The target is dihydrolipoyl dehydrogenase from Verrucomicrobiota.

Target sequence, possibly a single domain (residues unprefixed): MGVEKAGVKTDERGFVIVDDYGRTNVGNIYAVGDVTGRMQLAHYATSQGLTVAENACKLTLQRFETVVPSVIFTIPEAASVGLTETMAKAEGRDIQIAKFRFGGLGRAVAAAETMGFVKLITDPGTDQLLGAAVVGPHATELIAELTVAVRAEITAKELAGTIHAHPTFSEAWMEAAHAVHGLCVHAPPKKR

Starting antibody Fv (heavy chain H:, light chain L:, each numbered sequentially): VH: QVQLQQPGADLVRPGVSVKLSCKASGYPFTDYTMNWVKQRPGQGLEWIGMISPGDGETRLSQKFKDKATLTVDKSSSTAYMQLSSPTSEDSAVYYCAREALIHGYFAYWGQGTLVTVSA VL: DIVLTQSPASLTVSLGQRATISCRASKSVEKNGRNRLEWYQQKPGQPPKLLIYRASFLQSGIPARFSGSGSRTDFTLTINPVEADDVATYYCQQILDAPLTFGGGTKLEIK

Predicted starting complex, target first:
Amino acid sequence: MGVEKAGVKTDERGFVIVDDYGRTNVGNIYAVGDVTGRMQLAHYATSQGLTVAENACKLTLQRFETVVPSVIFTIPEAASVGLTETMAKAEGRDIQIAKFRFGGLGRAVAAAETMGFVKLITDPGTDQLLGAAVVGPHATELIAELTVAVRAEITAKELAGTIHAHPTFSEAWMEAAHAVHGLCVHAPPKKR
Amino acid sequence: QVQLQQPGADLVRPGVSVKLSCKASGYPFTDYTMNWVKQRPGQGLEWIGMISPGDGETRLSQKFKDKATLTVDKSSSTAYMQLSSPTSEDSAVYYCAREALIHGYFAYWGQGTLVTVSA
Amino acid sequence: DIVLTQSPASLTVSLGQRATISCRASKSVEKNGRNRLEWYQQKPGQPPKLLIYRASFLQSGIPARFSGSGSRTDFTLTINPVEADDVATYYCQQILDAPLTFGGGTKLEIK
């Protein structure tokens, strides 16, 4: 795994050294799951990875026109950009949240890579994307689209209306954006 | 709960630099840009500048480049503005104001510090 | 620098009437289809309080009798109906470009 090339410290067994929040010695790099030497079931690693990615999100230089995603190199991968639910709750800020699970996506099913989901956070007034998170296959690549979208102040309506190639994992963003407005094209029926 | 605490007043002799404080609480201090705003008695609002507490990067209005210095102390979650060589024109209320994420409007303001430069 | 010109400087209205405050920018404050213009209310001895963001969107907790309109260079804050609690000075602010700038303010008084 290429974490040493990014300057991340490892222990004598090659596991990434982290604190209780998954923080490494490199400011924007977090680690969870098997790479830390902590035994986790797949669903625990998914939940832990998303929590760590969201906690690592940094918006300090937003006025200086810098939006920086956080990435977690685990299986499944996790990534986040912009405002998180935790930040919004701490401020008492009104937000809308939409999720789309990869299990509802044709490409993910065809590739047998259905663990995880994407999440969008939007401003109810402007419909502007304030933040995004993803846990699952290709999460660290998928977040780049939303990094651009958040920096460019794209709305959920604009994202929902953007044609994505079919079949791709990136379609999850389009589906999540439809869910903000109550239009979900590929969501499975709600089970009883 | 987000709070920005400023001292209510500071009496300053001309030419003696003063350092105004803005203690932040209720949010992750290093994640939000802090702004400083001047208001002379009976006058409007004037932007002084802003600081990113994470890396200390600043931008100042040209008018204040030689008058104000913005710094932070991350360990105490406190932003500072130093006024150099104060004159009677520097007598004003000075506010700190924190930006909202993404949108950048000033959602949270301190109560302001009244600086009086005695002649 | 983007100069914001507010008018009138002072406004006196009767309770229950409509107050209209103008803000004109020296250049467009539009970016990505939205205007980087905010409205603040300031009562004596208090810091400014955000009313409207992005020219026309009401901040959470602000009464619906406050509204904002306009685009690019010409903006309006409307208070309808005016209540006694609205006695204050109102400022527009642009946040498109540094230096961030405020309008000169409009003082609202009740007859």

All structures and outcomes here are computed, not measured, and real binding may differ.

Framework residue L:Y53 hydrogen-bonds to target D123 and rests against T126. What does the mutation L:Y53→H do?

Prediction: The modelled interaction gets weaker. Histidine finds no lasting contact, the binder shifts, and H:H103 also loses its packing against D123. The shorter side chain probably cannot reach where the tyrosine hydroxyl does. The starting design remains the running best.

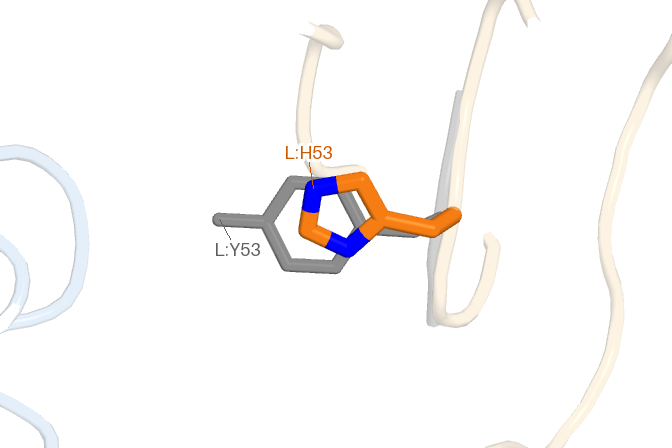
L:Y53→H, with the old binder overlaid on the new pose, the old side chain gray and the new orange; target residues, blue elsewhere, are too distant to appear. The close-ups each come from a single predicted structure, whose polar contacts are dashed; the discussion ignores those that don't recur across predictions.

H:Y105 grazes R93, H:Y108 hydrogen-bonds to the E91 backbone, and L:F57 lies against G125 and T126. How does H:Y105→G/H:Y108→R/L:F57→Y fare?

Prediction: It comes out far behind, and the binder cannot be placed reliably. Removing two aromatic rings may destabilize CDR-H3, but no single mutation can be blamed.

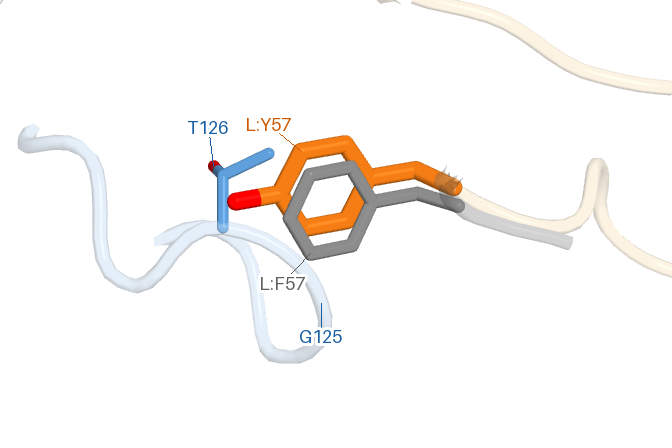
L:F57→Y beside target G125 and T126, with the variant overlaid on the earlier pose.

H:T30 has no stable partner, the H:G104 backbone hydrogen-bonds to R63, and L:S60 hydrogen-bonds to D94. What follows from H:T30→S/H:G104→L/L:S60→N?

Prediction: Computed binding goes down. The pose moves and both hydrogen bonds disappear, leaving H:L104 brushing F64 and E65, and L:N60 brushing D94. Leucine may fit poorly beside the charged R63, though its effect is not isolated.

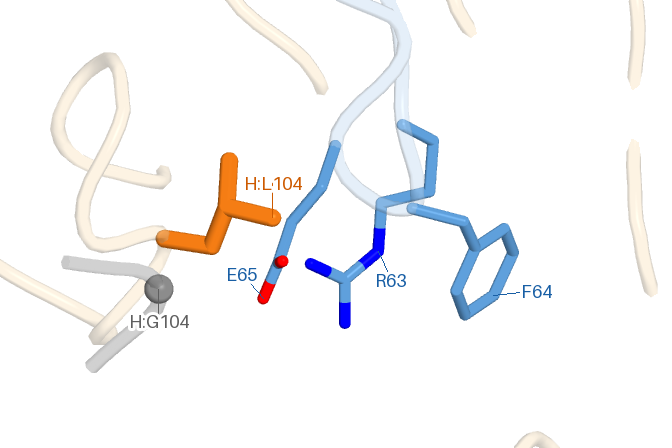
H:G104→L with target R63, F64 and E65.

H:R59 leans on F64, H:R98 forms a salt bridge with E91, and H:A100 skims R93. Where does H:R59→H/H:R98→Y/H:A100→S land?

Prediction: About level with the running best, so it is not kept. Histidine still meets F64, tyrosine lies against E91, and serine makes only light contact. The new packing may offset the lost salt bridge.

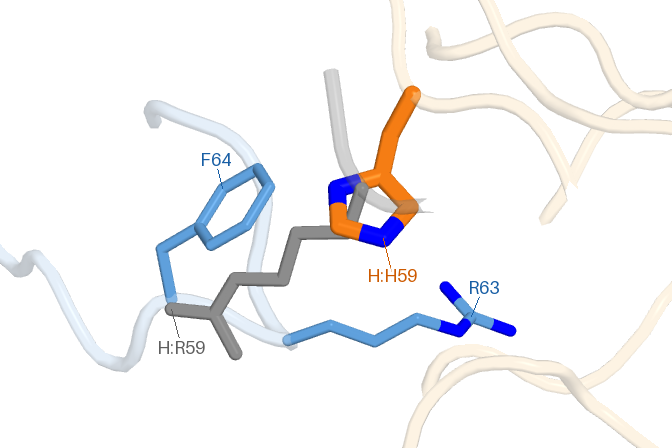
H:R59→H with target R63 and F64.

H:G26 grazes A90, H:T33 lightly touches F64, and H:I102 sits against target L59 and L130. What is the effect of H:G26→S/H:T33→W/H:I102→L?

Prediction: The variant falls far behind the running best, with no reliable placement on the target. Tryptophan may be too bulky beside F64, or leucine's different branching may fit the hydrophobic patch poorly, but there are no dependable contacts to tell which mutation is responsible.

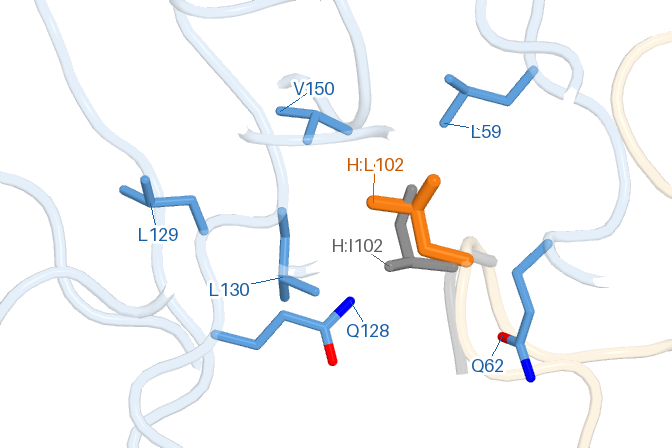
H:I102→L with target L59, Q62, Q128, L129, L130 and V150.

H:D55, in CDR-H2, makes no lasting target contact. Does H:D55→E matter?

Prediction: Computed binding is essentially unchanged, and aspartate stays. Although H:T33 now meets L61, the longer acid still has no partner, which probably explains the tie.

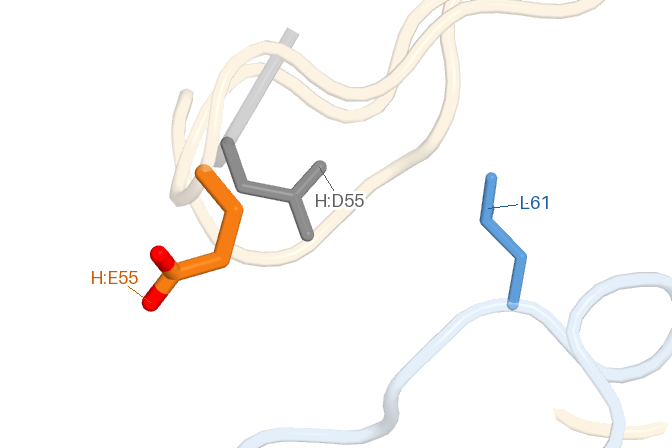
H:D55→E with target L61.

L:A98, in CDR-L3, also lacks a stable contact. Does L:A98→L matter?

Prediction: The modelled interaction gets stronger, making this the running best. Leucine reaches L61, Q62 and R63, while H:T33 gains contact with F64 and H:R59 with L61. The larger hydrophobic side chain appears to cover a stretch of target loop beyond alanine's reach.

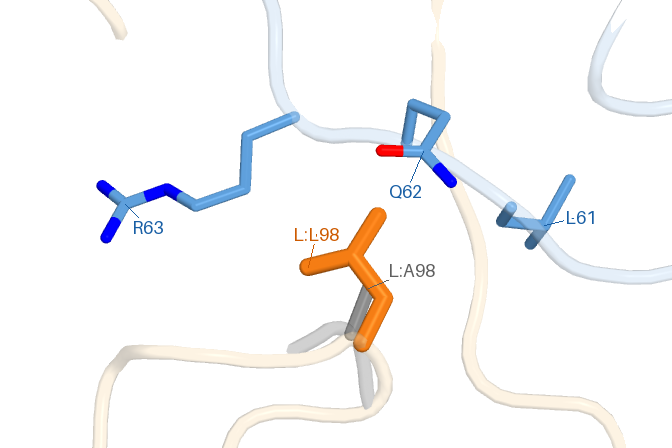
L:A98→L with target L61, Q62 and R63, the old binder overlaid on the new pose.

In this design H:G104 only brushes R63. What happens with H:G104→E?

Prediction: The variant falls behind. Glutamate forms a salt bridge with R93, but the binder shifts, separating H:T33 from F64 and H:R59 from L61 and the Q62 backbone. The new charge pair seems to cost more elsewhere than it supplies.

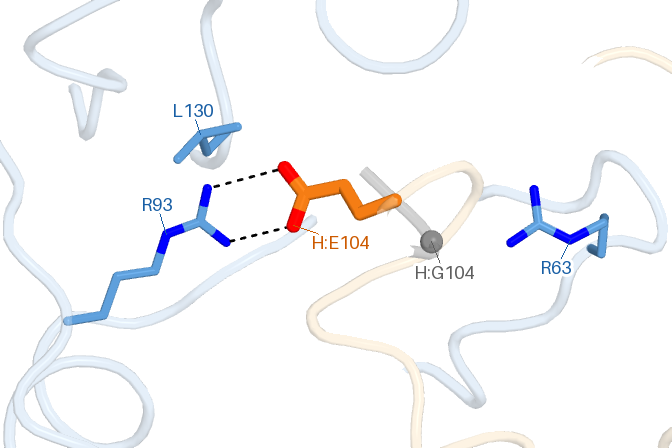
H:G104→E with target R63, R93 and L130.

H:I51, in CDR-H2, has only glancing contact with F64. What is the effect of H:I51→L?

Prediction: The modelled interaction holds steady, and the mutation is not carried forward. Leucine touches F64 just as lightly, so exchanging these similar side chains probably changes little.

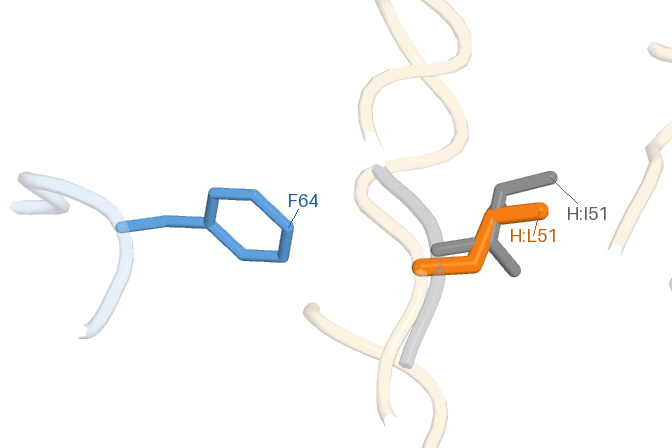
H:I51→L with target F64.

H:D31 grazes M87. H:R59 contacts L61 and F64 and hydrogen-bonds to the Q62 backbone, while H:Y108 rests on E91 and bonds to its backbone. How does H:D31→G/H:R59→W/H:Y108→F compare?

Prediction: Computed binding drops. Glycine skims L59, tryptophan hardly reaches F64, and phenylalanine stays against E91 without a hydroxyl to bond with. Losing these hydrogen bonds and the packing around F64 is a plausible cause.

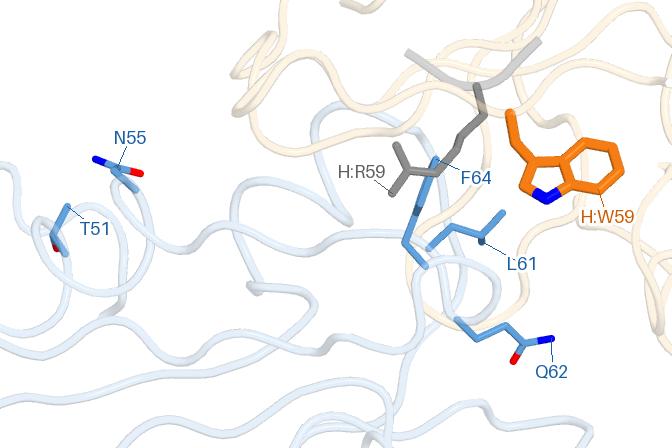
H:R59→W with target T51, N55, L61, Q62 and F64.

H:A100 skims R93, H:H103 hydrogen-bonds to R93 and Q128 while touching D123, and the L:I95 backbone bonds to R63. What comes of H:A100→S/H:H103→L/L:I95→T?

Prediction: This variant comes out ahead and becomes the running best. H:L103 gives up the hydrogen bonds and sits against D123 and L130, while the other mutated positions keep their contacts. Target E153 gains packing from L:N32 but loses a salt bridge with L:R34. Hydrophobic contact with L130 may drive the gain, though the leucine is never tested alone.

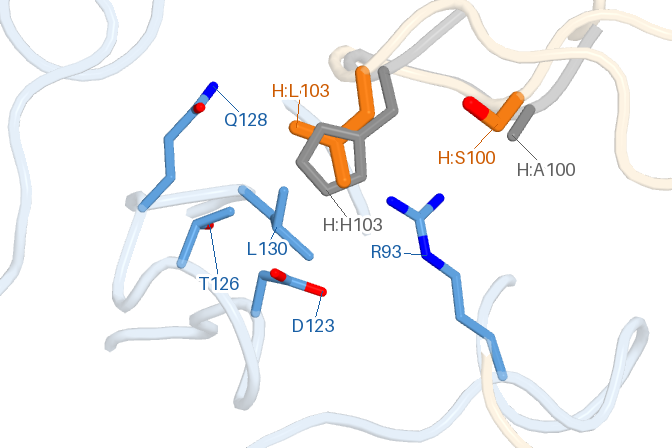
H:H103→L and H:A100→S with target R93, D123, T126, Q128 and L130.

H:G104 brushes R63, H:A107 has no stable partner, and L:F57 covers G125 and T126. What does H:G104→E/H:A107→D/L:F57→Y do?

Prediction: Computed binding goes up, and all three mutations are kept. H:E104 now lies against R63 and forms a salt bridge with it, rather than with R93 as before, suggesting that its value depends on its surroundings. L:Y57 preserves the ring's packing. The gain comes even though H:D107 approaches the like-charged E91 and L:S60 loses its bond to D94; individual contributions remain unresolved.

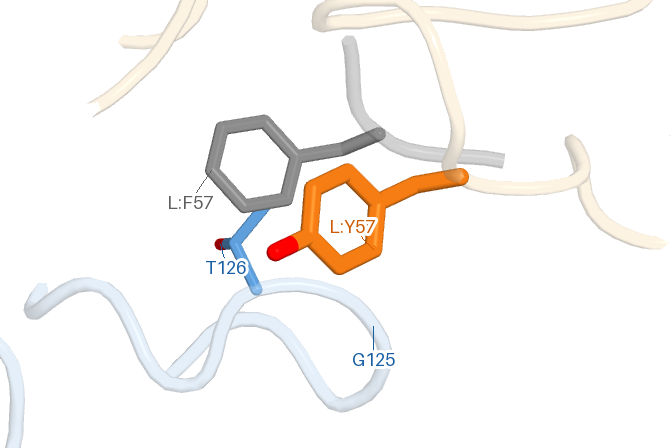
L:F57→Y with target G125 and T126.

L:R36, in CDR-L1, forms a salt bridge with E153 but sits near the positive R63. How does L:R36→Y fare?

Prediction: The modelled interaction weakens. Tyrosine touches and hydrogen-bonds to E153, but L:N32 lets go of that residue, and L:R34 trades T126 for contacts with E153 and E158. The original charge pair and its surrounding network apparently outweigh any repulsion from R63.

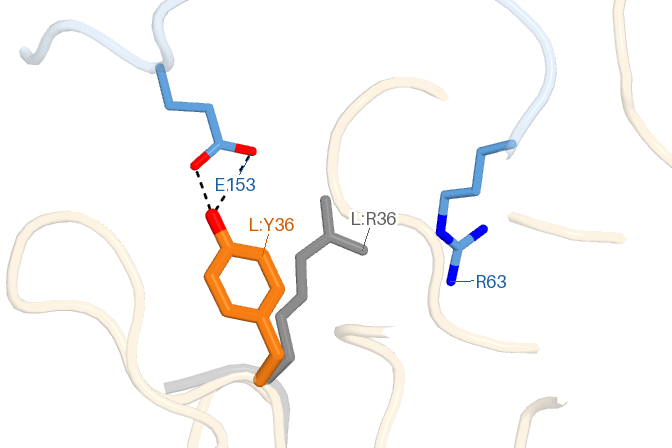
L:R36→Y with target R63 and E153.

L:R34 touches T126 and hydrogen-bonds to the E153 backbone, L:Y53 bonds to D123, and L:L96 grazes R63. What follows from L:R34→Y/L:Y53→W/L:L96→K?

Prediction: It trails the running best. Both new rings retain packing but lose those hydrogen bonds, and lysine finds no partner. Despite new bonds elsewhere, this suggests that bulk cannot replace well-placed polar groups here.

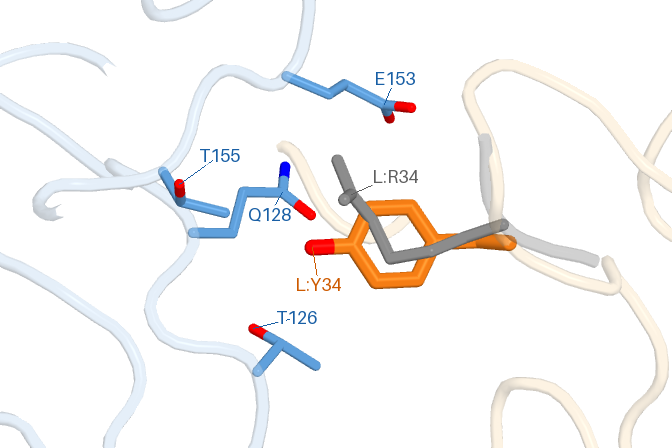
L:R34→Y with target T126, Q128, E153 and T155.

H:R98 pairs with E91, H:I102 nestles against L130 and V150, and the L:T95 backbone bonds to R63. Where does H:R98→E/H:I102→Y/L:T95→W land?

Prediction: Computed binding falls sharply. H:E98 loses the salt bridge, while L:W95 keeps the backbone bond. H:Y102 contacts T66, V67, G82, L83 and Q128 instead of its predecessor's partners. Charge reversal near E91 and leaving the hydrophobic patch could both contribute; plentiful new contacts do not guarantee a gain.

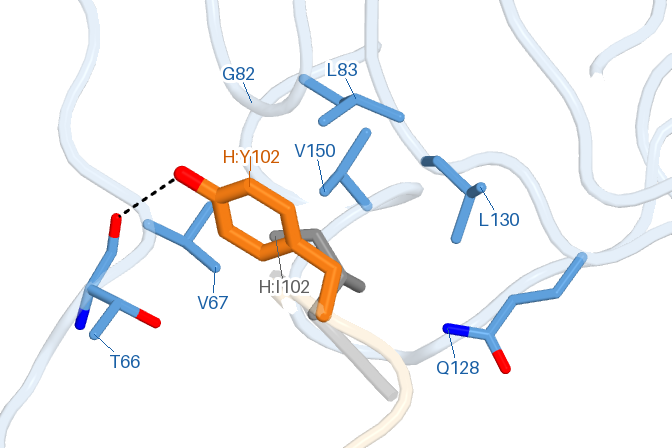
H:I102→Y with target T66, V67, G82, L83, Q128, L130 and V150.

H:I51 and H:Y108 lightly touch F64 and E91, respectively, while L:Y53 bonds to D123 and rests against it and T126. What happens with H:I51→T/H:Y108→I/L:Y53→D?

Prediction: The modelled interaction gets much weaker. H:I108 and L:D53 have no stable contacts, H:R98 loses E91, and H:I102 leaves L130 and V150, although L:R54 gains a salt bridge with D123. A short acid probably suits the neighbourhood of D123 poorly, but the other mutations may share responsibility.

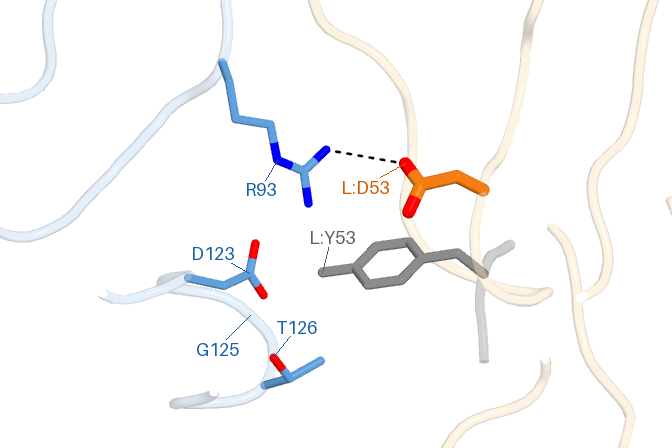
L:Y53→D with target R93, D123, G125 and T126.

L:R36 pairs with E153, L:S60 skims D94, and L:L96 brushes R63. How does L:R36→T/L:S60→T/L:L96→Y compare?

Prediction: It comes out behind. L:T36 and L:Y96 make no lasting contact, L:T60 still only skims D94, and H:L101 loses M87. The missing E153 salt bridge is a likely cause, consistent with L:R36→Y.

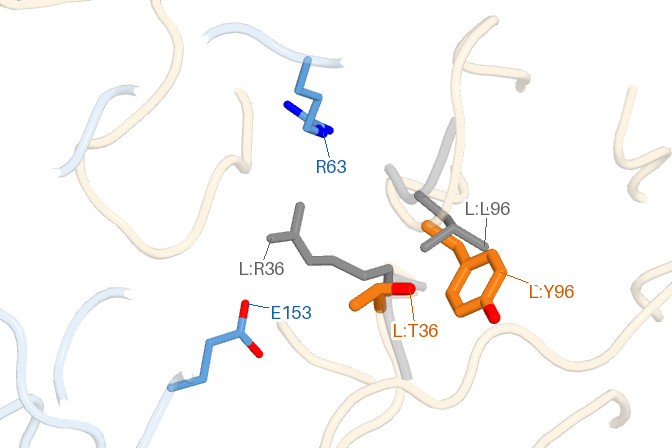
L:R36→T and L:L96→Y with target R63 and E153.

The best design overall carries H:A100→S/H:H103→L/H:G104→E/H:A107→D/L:F57→Y/L:I95→T/L:A98→L. It comes out far ahead of the start in the prediction, with a confidently modelled interface.

Final sequence: VH: QVQLQQPGADLVRPGVSVKLSCKASGYPFTDYTMNWVKQRPGQGLEWIGMISPGDGETRLSQKFKDKATLTVDKSSSTAYMQLSSPTSEDSAVYYCARESLILEYFDYWGQGTLVTVSA VL: DIVLTQSPASLTVSLGQRATISCRASKSVEKNGRNRLEWYQQKPGQPPKLLIYRASYLQSGIPARFSGSGSRTDFTLTINPVEADDVATYYCQQTLDLPLTFGGGTKLEIK

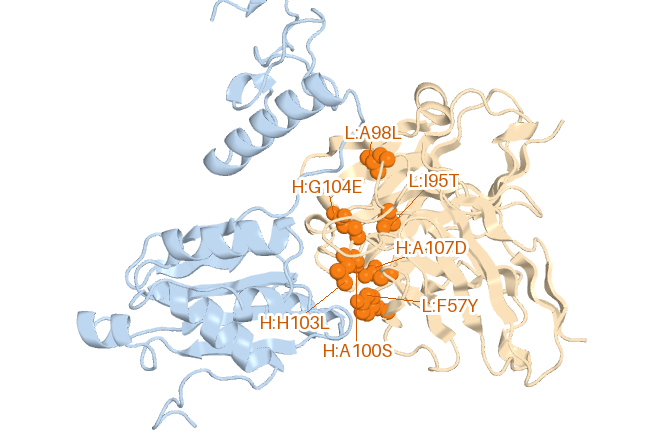
The final complex, with the target pale blue, the binder pale orange and mutated side chains as orange spheres.

Against this target, the predictions favor aliphatic side chains on the hydrophobic patches: H:L101 at M87, H:I102 at L130 and V150, H:L103 at L130, and L:L98 at L61. Only the last is shown to help by a single mutation. H:T33, H:M50 and H:R59 help surround F64, and an aromatic ring at L:57 covers G125 and T126.

Around that packing, they favor complementary charges and hydrogen bonds: H:E99 and H:E104 for R63, L:R36 and L:R54 for E153, and L:Y53 for D123. Glutamate at H:104 depends on context, and H:R98 pairs with E91, though tyrosine there is tolerated in one combination.

The predictions argue against replacing L:Y53 or L:R36. Less certainly, because the mutations come in groups, they also disfavor an acid at H:98, a large ring at H:33 or H:102, and removing the CDR-H3 tyrosines.